Side-chain replacements in a minibinder against a fungal GST N-terminal domain-containing protein

The target is a GST N-terminal domain-containing protein from Dikarya: MLRTSLGSCRSLFTKPAPPSSRPTAISVRASTNPSSTYPTSLLQARPLRILSKMANNLYIADTPAEVSQAKGLHLITQNTPNGQATQIMLEELADAYGTTWTTTLINIMTNEQKKEWFLRLNPNGRIPVLVDNGQSPPFPIIETSAQLLYLLKFADKEDKFGFKDELERNVVLQWMFFWHGGGAPYQGQVNHFSRAAPEKIPYAINRYKNETLRVYGVLEIRLSGQFTGEPRDYLAGPGKGKYTVADIKTWPWVKGWERSGFTADEMKPFPHLLKWIDRIAARPAVQRGIGDKYVQK

The starting minibinder has 85 residues: GYDLDYEDFGSSPEGAEKAEEKLLELLERYIEENPDEITPEQAEKKREQVRQFVNNLYNGDPDDLAQLPFGSPKEQVEEFWRWIR

Predicted complex (target, then binder):
């Protein structure tokens, strides 16, 4: 199914400088394994004139019209902490710059994100996906941290949510990647084993809760100013810090600590983190970014 | 009404078949009670959505579903039933 840009497609990882623009193949759908929801390939060649009107293979007949006909920035999302990070960023940019976008809410309970039309935008089959239809061809952006960084360059001309200074920008990246690679996946496993798993496995629950609490402790060290001299309001920036995409990336996850199954006693060691949660929750753009606009109807 | 407890069916492939059968039974009753609101094409789409939901609940990507505000299996069934109607 994912063979179109590559003809009789081969491996995505075997594309050195092509000696001849050679097409490659994508695997035929083979899986009947219930744990795999990724489709394989379908295709019949379209007439040449129709293909010349399709600038790329991102959108197919099964792509929802709301997605394929969108102009400018289009967010495909659902109300998860990952979706909320990009939703909040766009609401902040709306307040700061008048940035506009359109939104498709998809139902992940029925695996819509695992269908071919979505996998063409994000082969990982997860929301959110941000598409910049202002680019030619349209440009899909996967991974929430990449979406936030793209939006900084796209709209944040006055550095309200980031920095142009390379060292300060790197500090933003340090805290974004800290949460992206270590925070979100581990708290996500707490959510899975504590809430969704059909069997309670105490070792798995404890392991992931303990690592998540350790990561909260790292955020507390940063926000308390233990090694920098004074408490901070935000993760990045000089002095007390500045509200940046590092905070926007992290907050939607951390604010959900109670739903992950942590208790107030377990959170007592993190008073600066708890204040940081409330501080960001008070922002009007944050309230909209997690609010009714993004609830599936 | 439409009380469906995930634990009643277990976590096995047999449990998934029973959950699907029960949800389809409830859906057919709903369709029969609403003949002027649901076309045959819409009814078949809803049947497929039930099958997809059950497959996802038992065999899906748990990290996606666990992150929803209603991430427990019971909560997911309740929200799905609200949504599909």
């Amino acid at each position: 199914m994912l063979r179109t840009s590559l003809g009789s497609c081969r491996s995505l990882f075997t594309k050195p400088a092509p000696p001849s623009s050679r097409p490659t193949a994508i695997s035929v759908r083979a899986s009947t394994n219930p744990s795999s929801t990724y489709p394989t390939s379908l295709l019949q060649a379209r007439p040449l004139r129709i293909l010349s009107k399709m600038a790329n293979n991102l959108y197919i007949a099964d792509t929802p019209a709301e997605v394929s006909q969108a102009k400018g920035l289009h967010l495909i999302t659902q109300n998860t902490p990952n979706g909320q990070a990009t939703q909040i960023m766009l609401e902040e940019l709306a307040d700061a710059y008048g940035t506009t976008w359109t939104t498709t809410l998809i139902n992940i309970m029925t695996n819509e994100q695992k269908k071919e039309w979505f996998l063409r935008l994000n082969p990982n089959g997860r929301i959110p996906v941000l598409v910049d239809n202002g680019q030619s061809p349209p440009f899909p952006i996967i991974e929430t941290s990449a979406q936030l960084l793209y939006l900084l360059k796209f709209a944040d001309k006055e550095d309200k949510f980031g920095f142009k200074d390379e060292l300060e920008r790197n500090v933003v990246l340090q805290w974004m990647f800290f949460w992206h690679g270590g925070g979100a996946p581990y708290q996500g496993q707490v959510n899975h084993f504590s809430r969704a798993a059909p069997e309670k496995i105490p070792y798995a629950i404890n392991r992931y809760k303990n690592e998540t609490l350790r990561v909260y402790g790292v955020l507390e060290i940063r926000l308390s100013g233990q090694f920098t001299g004074e408490p901070r309001d935000y993760l990045a920036g000089p002095g007390k810090g500045k509200y940046t995409v590092a905070d926007i990336k992290t907050w939607p996850w951390v604010k959900g600590w109670e739903r992950s199954g942590f208790t107030a006693d377990e959170m007592k060691p993190f008073p600066h983190l708890l204040k940081w949660i409330d501080r960001i929750a008070a922002r009007p753009a944050v309230q909209r970014g997690i609010g009714d606009k993004y609830v599936q109807k | 009404g439409y009380d469906l407890d995930y634990e009643d069916f277990g976590s096995s492939p047999e449990g998934a078949e029973k959950a699907e059968e029960k949800l389809l039974e409830l859906l057919e009753r709903y369709i029969e009670e609403n003949p002027d609101e649901i076309t045959p094409e819409q009814a078949e789409k809803k049947r497929e959505q039930v099958r997809q939901f059950v497959n996802n609940l038992y065999n899906g990507d748990p990290d996606d579903l666990a992150q929803l505000p209603f991430g427990s299996p019971k909560e997911q069934v309740e929200e799905f039933w609200r949504w599909i109607r």

The target site includes a hydrophobic pair, Ile108 and Met109, and the basic residues Lys114 and Arg126. It also takes in Thr80 to Asn82, Trp253, Arg259, and a helical stretch from Gly188 to Ala196 that runs into a loop from Ala197 to Lys200.

All structures and binding changes here come from a model's predictions for each variant, and none is measured. Each round modifies the best design so far, the incumbent.

1. The binder receives Tyr6Phe, Glu7Gln, Asn56Ile and Leu68Tyr, and predicted binding is stronger. The start has no reliable placement on the target, but this variant does. Its Ile56 lies against target Met109, Thr110 and Asn111, while Gln7 rests on Lys200 and Phe6 grazes Pro198. Binder Tyr68 packs against Pro81 and Arg259, and hydrogen bonds to Lys255 and, through its backbone, to Arg259. The added packing plausibly helps, though no replacement is isolated. All four carry forward.

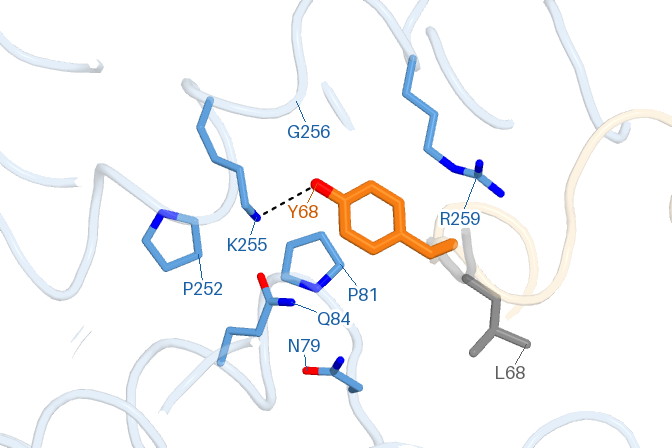
Leu68Tyr near target Pro81, Lys255 and Arg259, with the old side chain gray, the new one orange and target residues blue. Only one of the repeated predictions is pictured each time, with dashes for its possible hydrogen bonds; the discussion ignores those that don't recur across predictions.

2. Leu57Glu, Gln67Leu, Ser72Asp and Glu75Ile give a far poorer predicted binder, and the incumbent stays. The variant has no dependable pose. In the incumbent, Gln67 in helix 3 hydrogen bonds to target Thr80 and sits against Ile108 and Trp253, while Glu75 forms a salt bridge with Arg195. Hydrocarbon side chains can supply neither polar interaction, which may explain the loss. Binder Leu57 and Ser72 have only marginal contacts to lose.

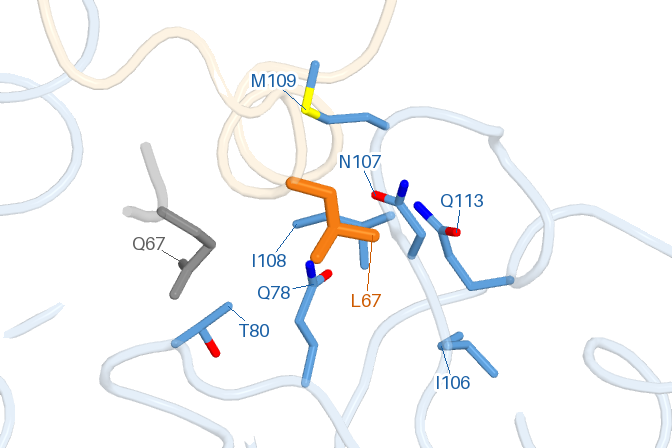
Gln67Leu, overlaid on the earlier pose, near target Gln78, Thr80 and Ile108.

3. With Ala66Ile and Glu79Leu, predicted binding is much weaker, so neither is kept. Binder Ala66 fits against target Gly188 and makes a backbone hydrogen bond to Asn191, whereas Glu79 has no lasting target contact. Alanine against glycine allows a very close approach, and a branched isoleucine may prevent it, leaving the binder without a settled position.

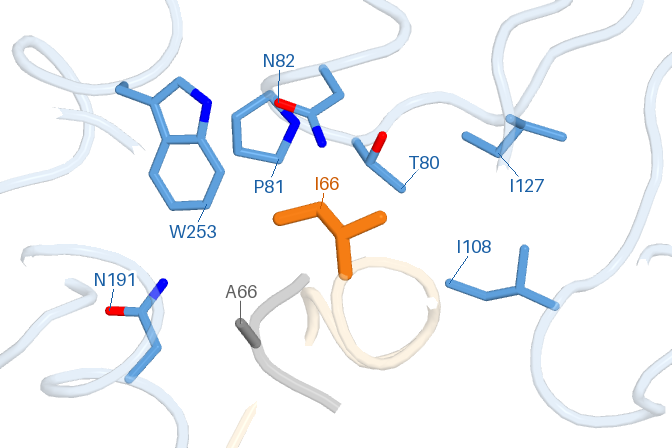
Ala66Ile, overlaid on the earlier pose, near target Asn191 and Trp253.

4. Gln7Leu and Ala66Arg make a much poorer predicted binder and are dropped. No reliable complex emerges. Arginine puts a long, charged side chain where a methyl group meets target Gly188, and leucine removes a polar amide beside target Lys200. Either could be responsible.

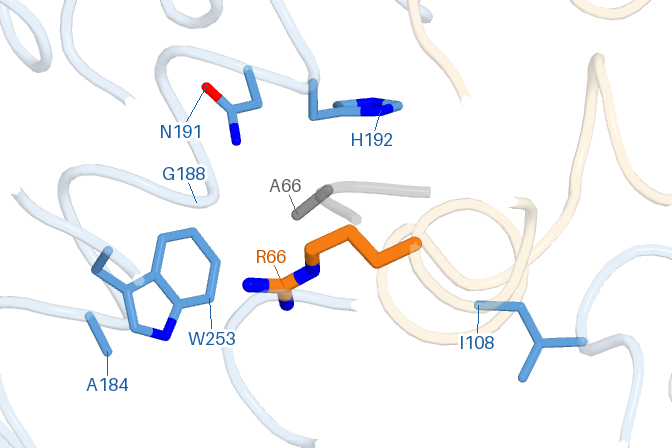
Ala66Arg, overlaid on the earlier pose, near target Gly188, Asn191 and His192.

5. Next come Leu65Val and Gln67Lys, and predicted binding is far weaker. The model cannot place the variant with confidence. Valine may be too short to reach target His192 as Leu65 does, and lysine substitutes a positive charge for the neutral amide bonded to target Thr80. The incumbent stands.

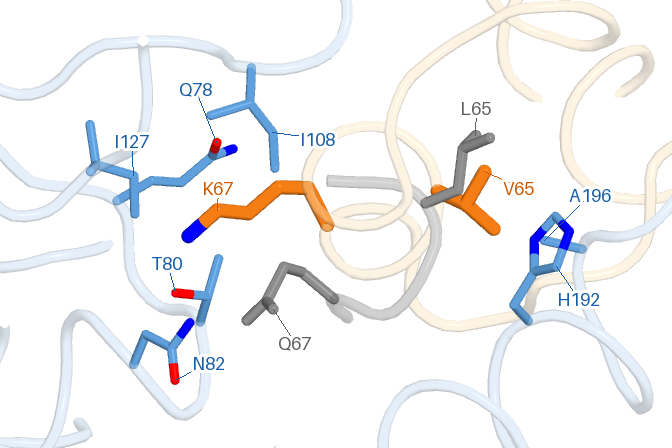
Gln67Lys and Leu65Val, overlaid on the earlier pose, near target Thr80, Asn82 and His192.

6. The variant with Gln52His and Ala66Tyr is a far poorer predicted binder and is discarded. Its placement is uncertain. Histidine may not reproduce the hydrogen bond from binder Gln52 to the backbone of target Thr110, and a tyrosine ring probably crowds the space beside target Gly188.

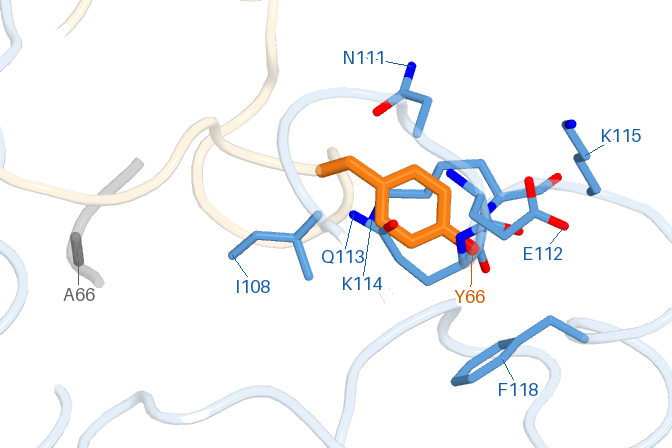
Ala66Tyr, overlaid on the earlier pose, with target Ile108, Gln113 and Lys114.

7. Ala66Ser, Gln67Asp and Tyr68Phe leave predicted binding much weaker, so the incumbent holds. These modest changes hit three adjacent interface positions, and no trustworthy pose remains. Serine adds a hydroxyl by target Gly188, aspartate offers Thr80 a shorter, charged partner, and phenylalanine lacks the hydroxyl for bonding to Lys255. Their effects cannot be separated.

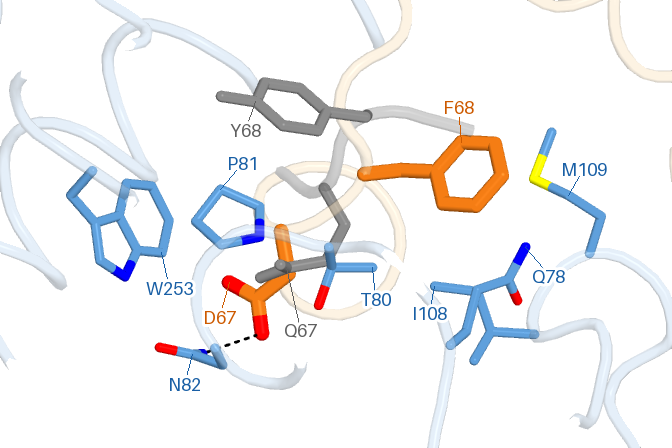
Tyr68Phe and Gln67Asp with target Thr80, Pro81, Asn82 and Trp253.

8. Pairing Asp64Gly with Pro73Asp yields a much poorer predicted binder, and both are set aside. Binder Asp64 touches target Ile108, hydrogen bonds to Gln113 and pairs with the charge of Lys114, while Pro73 leans on Arg195. Glycine gives up a side chain and may loosen helix 3, and losing proline may alter helix 4. Either could account for the variant's undefined pose.

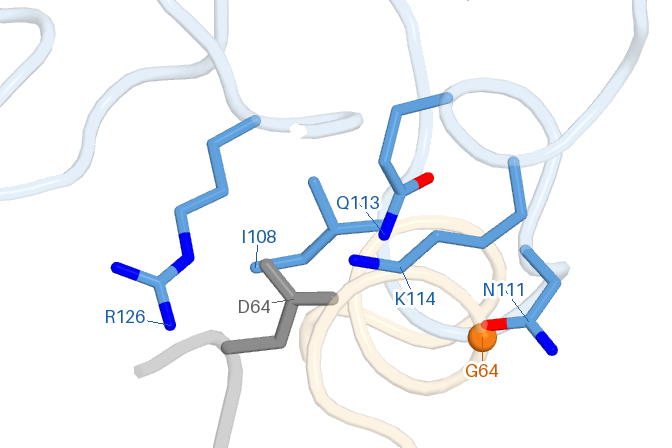
Asp64Gly, overlaid on the earlier pose, near target Ile108, Gln113 and Lys114.

9. Phe53Met and Gln76Arg produce a better predicted binder, which becomes the incumbent. Where binder Gln76 only brushes target Ala196, the longer Arg76 hydrogen bonds to the backbone of Arg195. Binder Phe70 also gains packing against Ala196. Met53 touches target Met109 less than the phenylalanine does, so the arginine looks the likelier source of the gain.

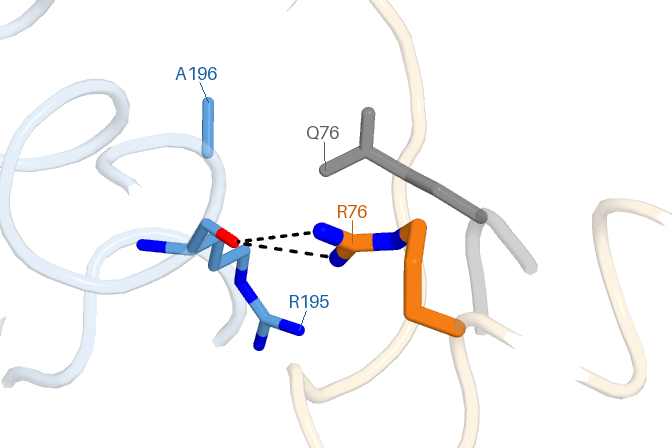
Gln76Arg beside target Arg195 and Ala196.

10. After Ser72Asp and Phe80Met, predicted binding is stronger, and both are retained. Binder position 72 skims target Arg195 before and after, and position 80 has no persistent contact. Elsewhere, binder Phe6 settles onto Pro198, while Phe70 loses a backbone hydrogen bond to Arg195. These contacts do not clearly explain the gain, but Ser72Asp, also present in round 2, is evidently tolerated here.

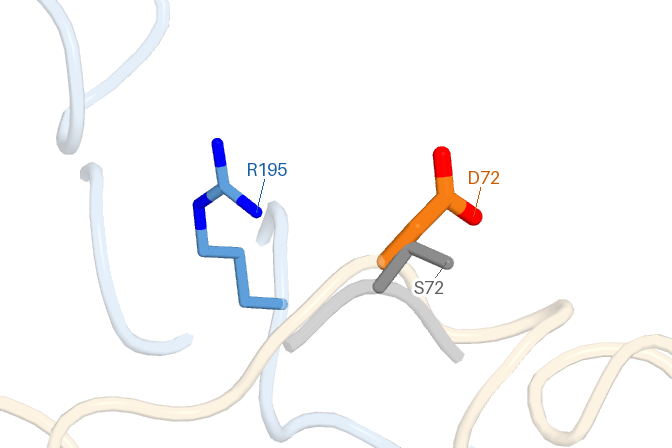
Ser72Asp beside target Arg195.

11. Ala16Gln, Asn55Asp and Trp81Leu make a better predicted binder, and all three join the incumbent. None of these positions consistently touches the target in either form. Binder Phe6 picks up packing against target Ala197, so the benefit may be indirect, through a small adjustment of the binder's fold.

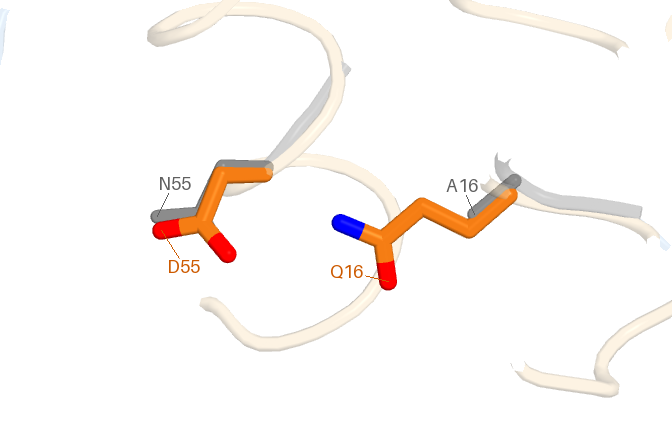
Asn55Asp and Ala16Gln, with no target residue close enough to draw.

12. With Gln7Ser and Gln67Pro, predicted binding is far weaker, and the incumbent remains. By now binder Gln7 hydrogen bonds to the backbones of target Phe193 and Ala197 and lies along Pro198 to Lys200. Binder Gln67 bonds to Thr80 and Asn82 and also packs against Pro81 and Trp253. Serine probably lacks the reach, while proline has no side-chain amide and may distort helix 3. The variant finds no convincing pose.

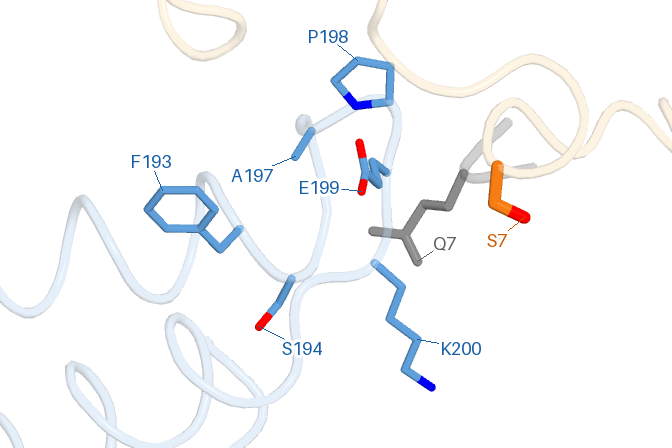
Gln7Ser, overlaid on the earlier pose, near target Phe193, Ala197, Pro198 and Lys200.

13. Leu4Ile, Asp64Val and Ile84Val give a much poorer predicted binder, so the incumbent is unchanged. The complex is no longer well defined. Valine cannot make the polar contacts of binder Asp64 with target Gln113 and Lys114, and neither Leu4 nor Ile84 has a stable target contact. That makes position 64 a tempting explanation, but three simultaneous replacements cannot establish it.

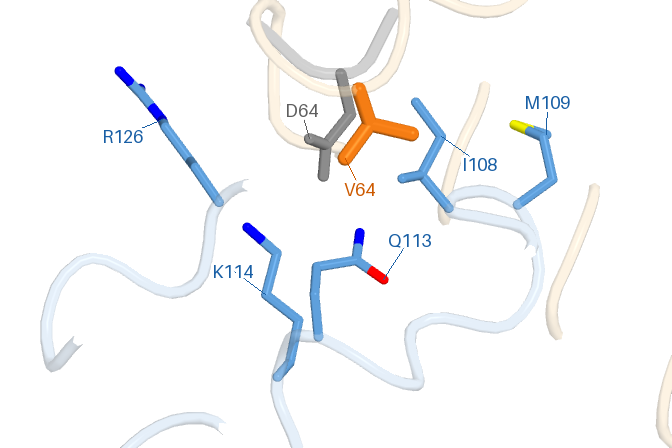
Asp64Val, overlaid on the earlier pose, near target Ile108, Gln113 and Lys114.

14. Met53Leu and Pro73Tyr make predicted binding far weaker and are not adopted. Binder Met53 has only a glancing contact with target Met109, whereas Pro73 packs against Arg195. Exchanging that compact, rigid residue for a large aromatic one may be why the pose becomes unreliable, although leucine could also disturb helix 2.

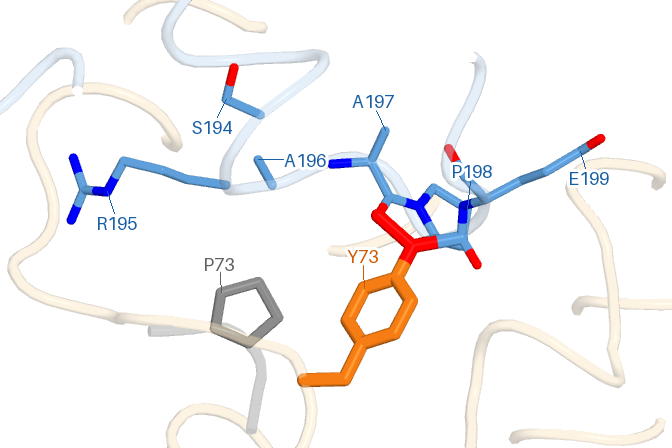
Pro73Tyr with target Ser194, Arg195 and Ala196.

15. Glu17Lys, Asp64Val and Ile84Val give a better predicted binder, which takes over as incumbent. Binder Val64 packs against target Ile108 and Met109, trading polar contacts for hydrophobic ones, and Met53 closes onto Met109. Binder Gln7 loses its bond to Ala197 and its packing on Pro198, and Asp63 loses a salt bridge with Arg126. Round 13 differs only in having Leu4Ile instead of Glu17Lys, so losing Asp64 cannot alone explain that result. Leu4Ile may hurt, Glu17Lys may help, or both; neither position has a steady target contact to show why.

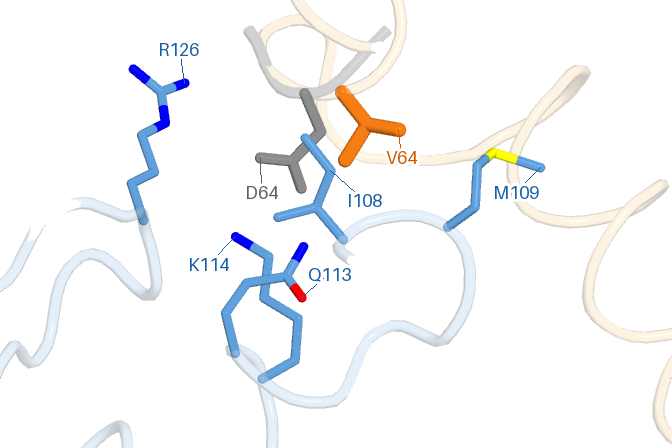
Asp64Val near target Ile108, Met109, Gln113 and Lys114.

The best design overall comes from round 15 and is a far better predicted binder than the start, with a confidently modelled interface: GYDLDFQDFGSSPEGQKKAEEKLLELLERYIEENPDEITPEQAEKKREQVRQMVDILYNGDPDVLAQYPFGDPKERVEEMLRWVR

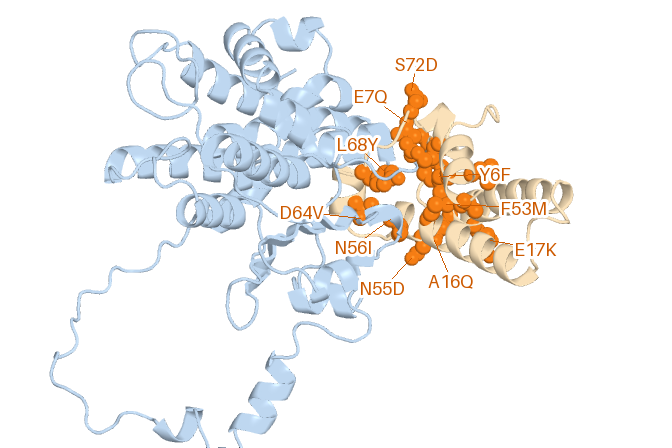
The final complex, with the target pale blue, the binder pale orange and side chains that differ from the start as orange spheres.

For this target, the predictions favor hydrophobic cover over Ile108 and Met109, supplied by binder Met53, Ile56, Val64, Phe70 and Tyr68, the last having shifted from its early partners. Polar groups border that patch: binder Gln52 bonds to the Thr110 backbone, and acidic Asp61 pairs with Lys114 and Arg126. Position 64 can take aspartate or valine, depending on the rest of the sequence.

In helix 3, they favor leucine at 65 against target His192, a small alanine at 66 against Gly188, and glutamine at 67 bonding to Thr80 and Asn82. Binder Pro73 and Arg76 hold target Arg195 through packing and a backbone bond. Aromatic Phe6 and Tyr58 cover target Pro198, with polar Gln7 and Ser11 alongside Glu199.

The changes to avoid are enlarging Ala66, shortening Leu65, and replacing Gln67, Gln7 or Pro73. Every variant doing so has much weaker predicted binding, though each carries more than one replacement, so the case is firmest at positions 66 and 67, where the pattern repeats most.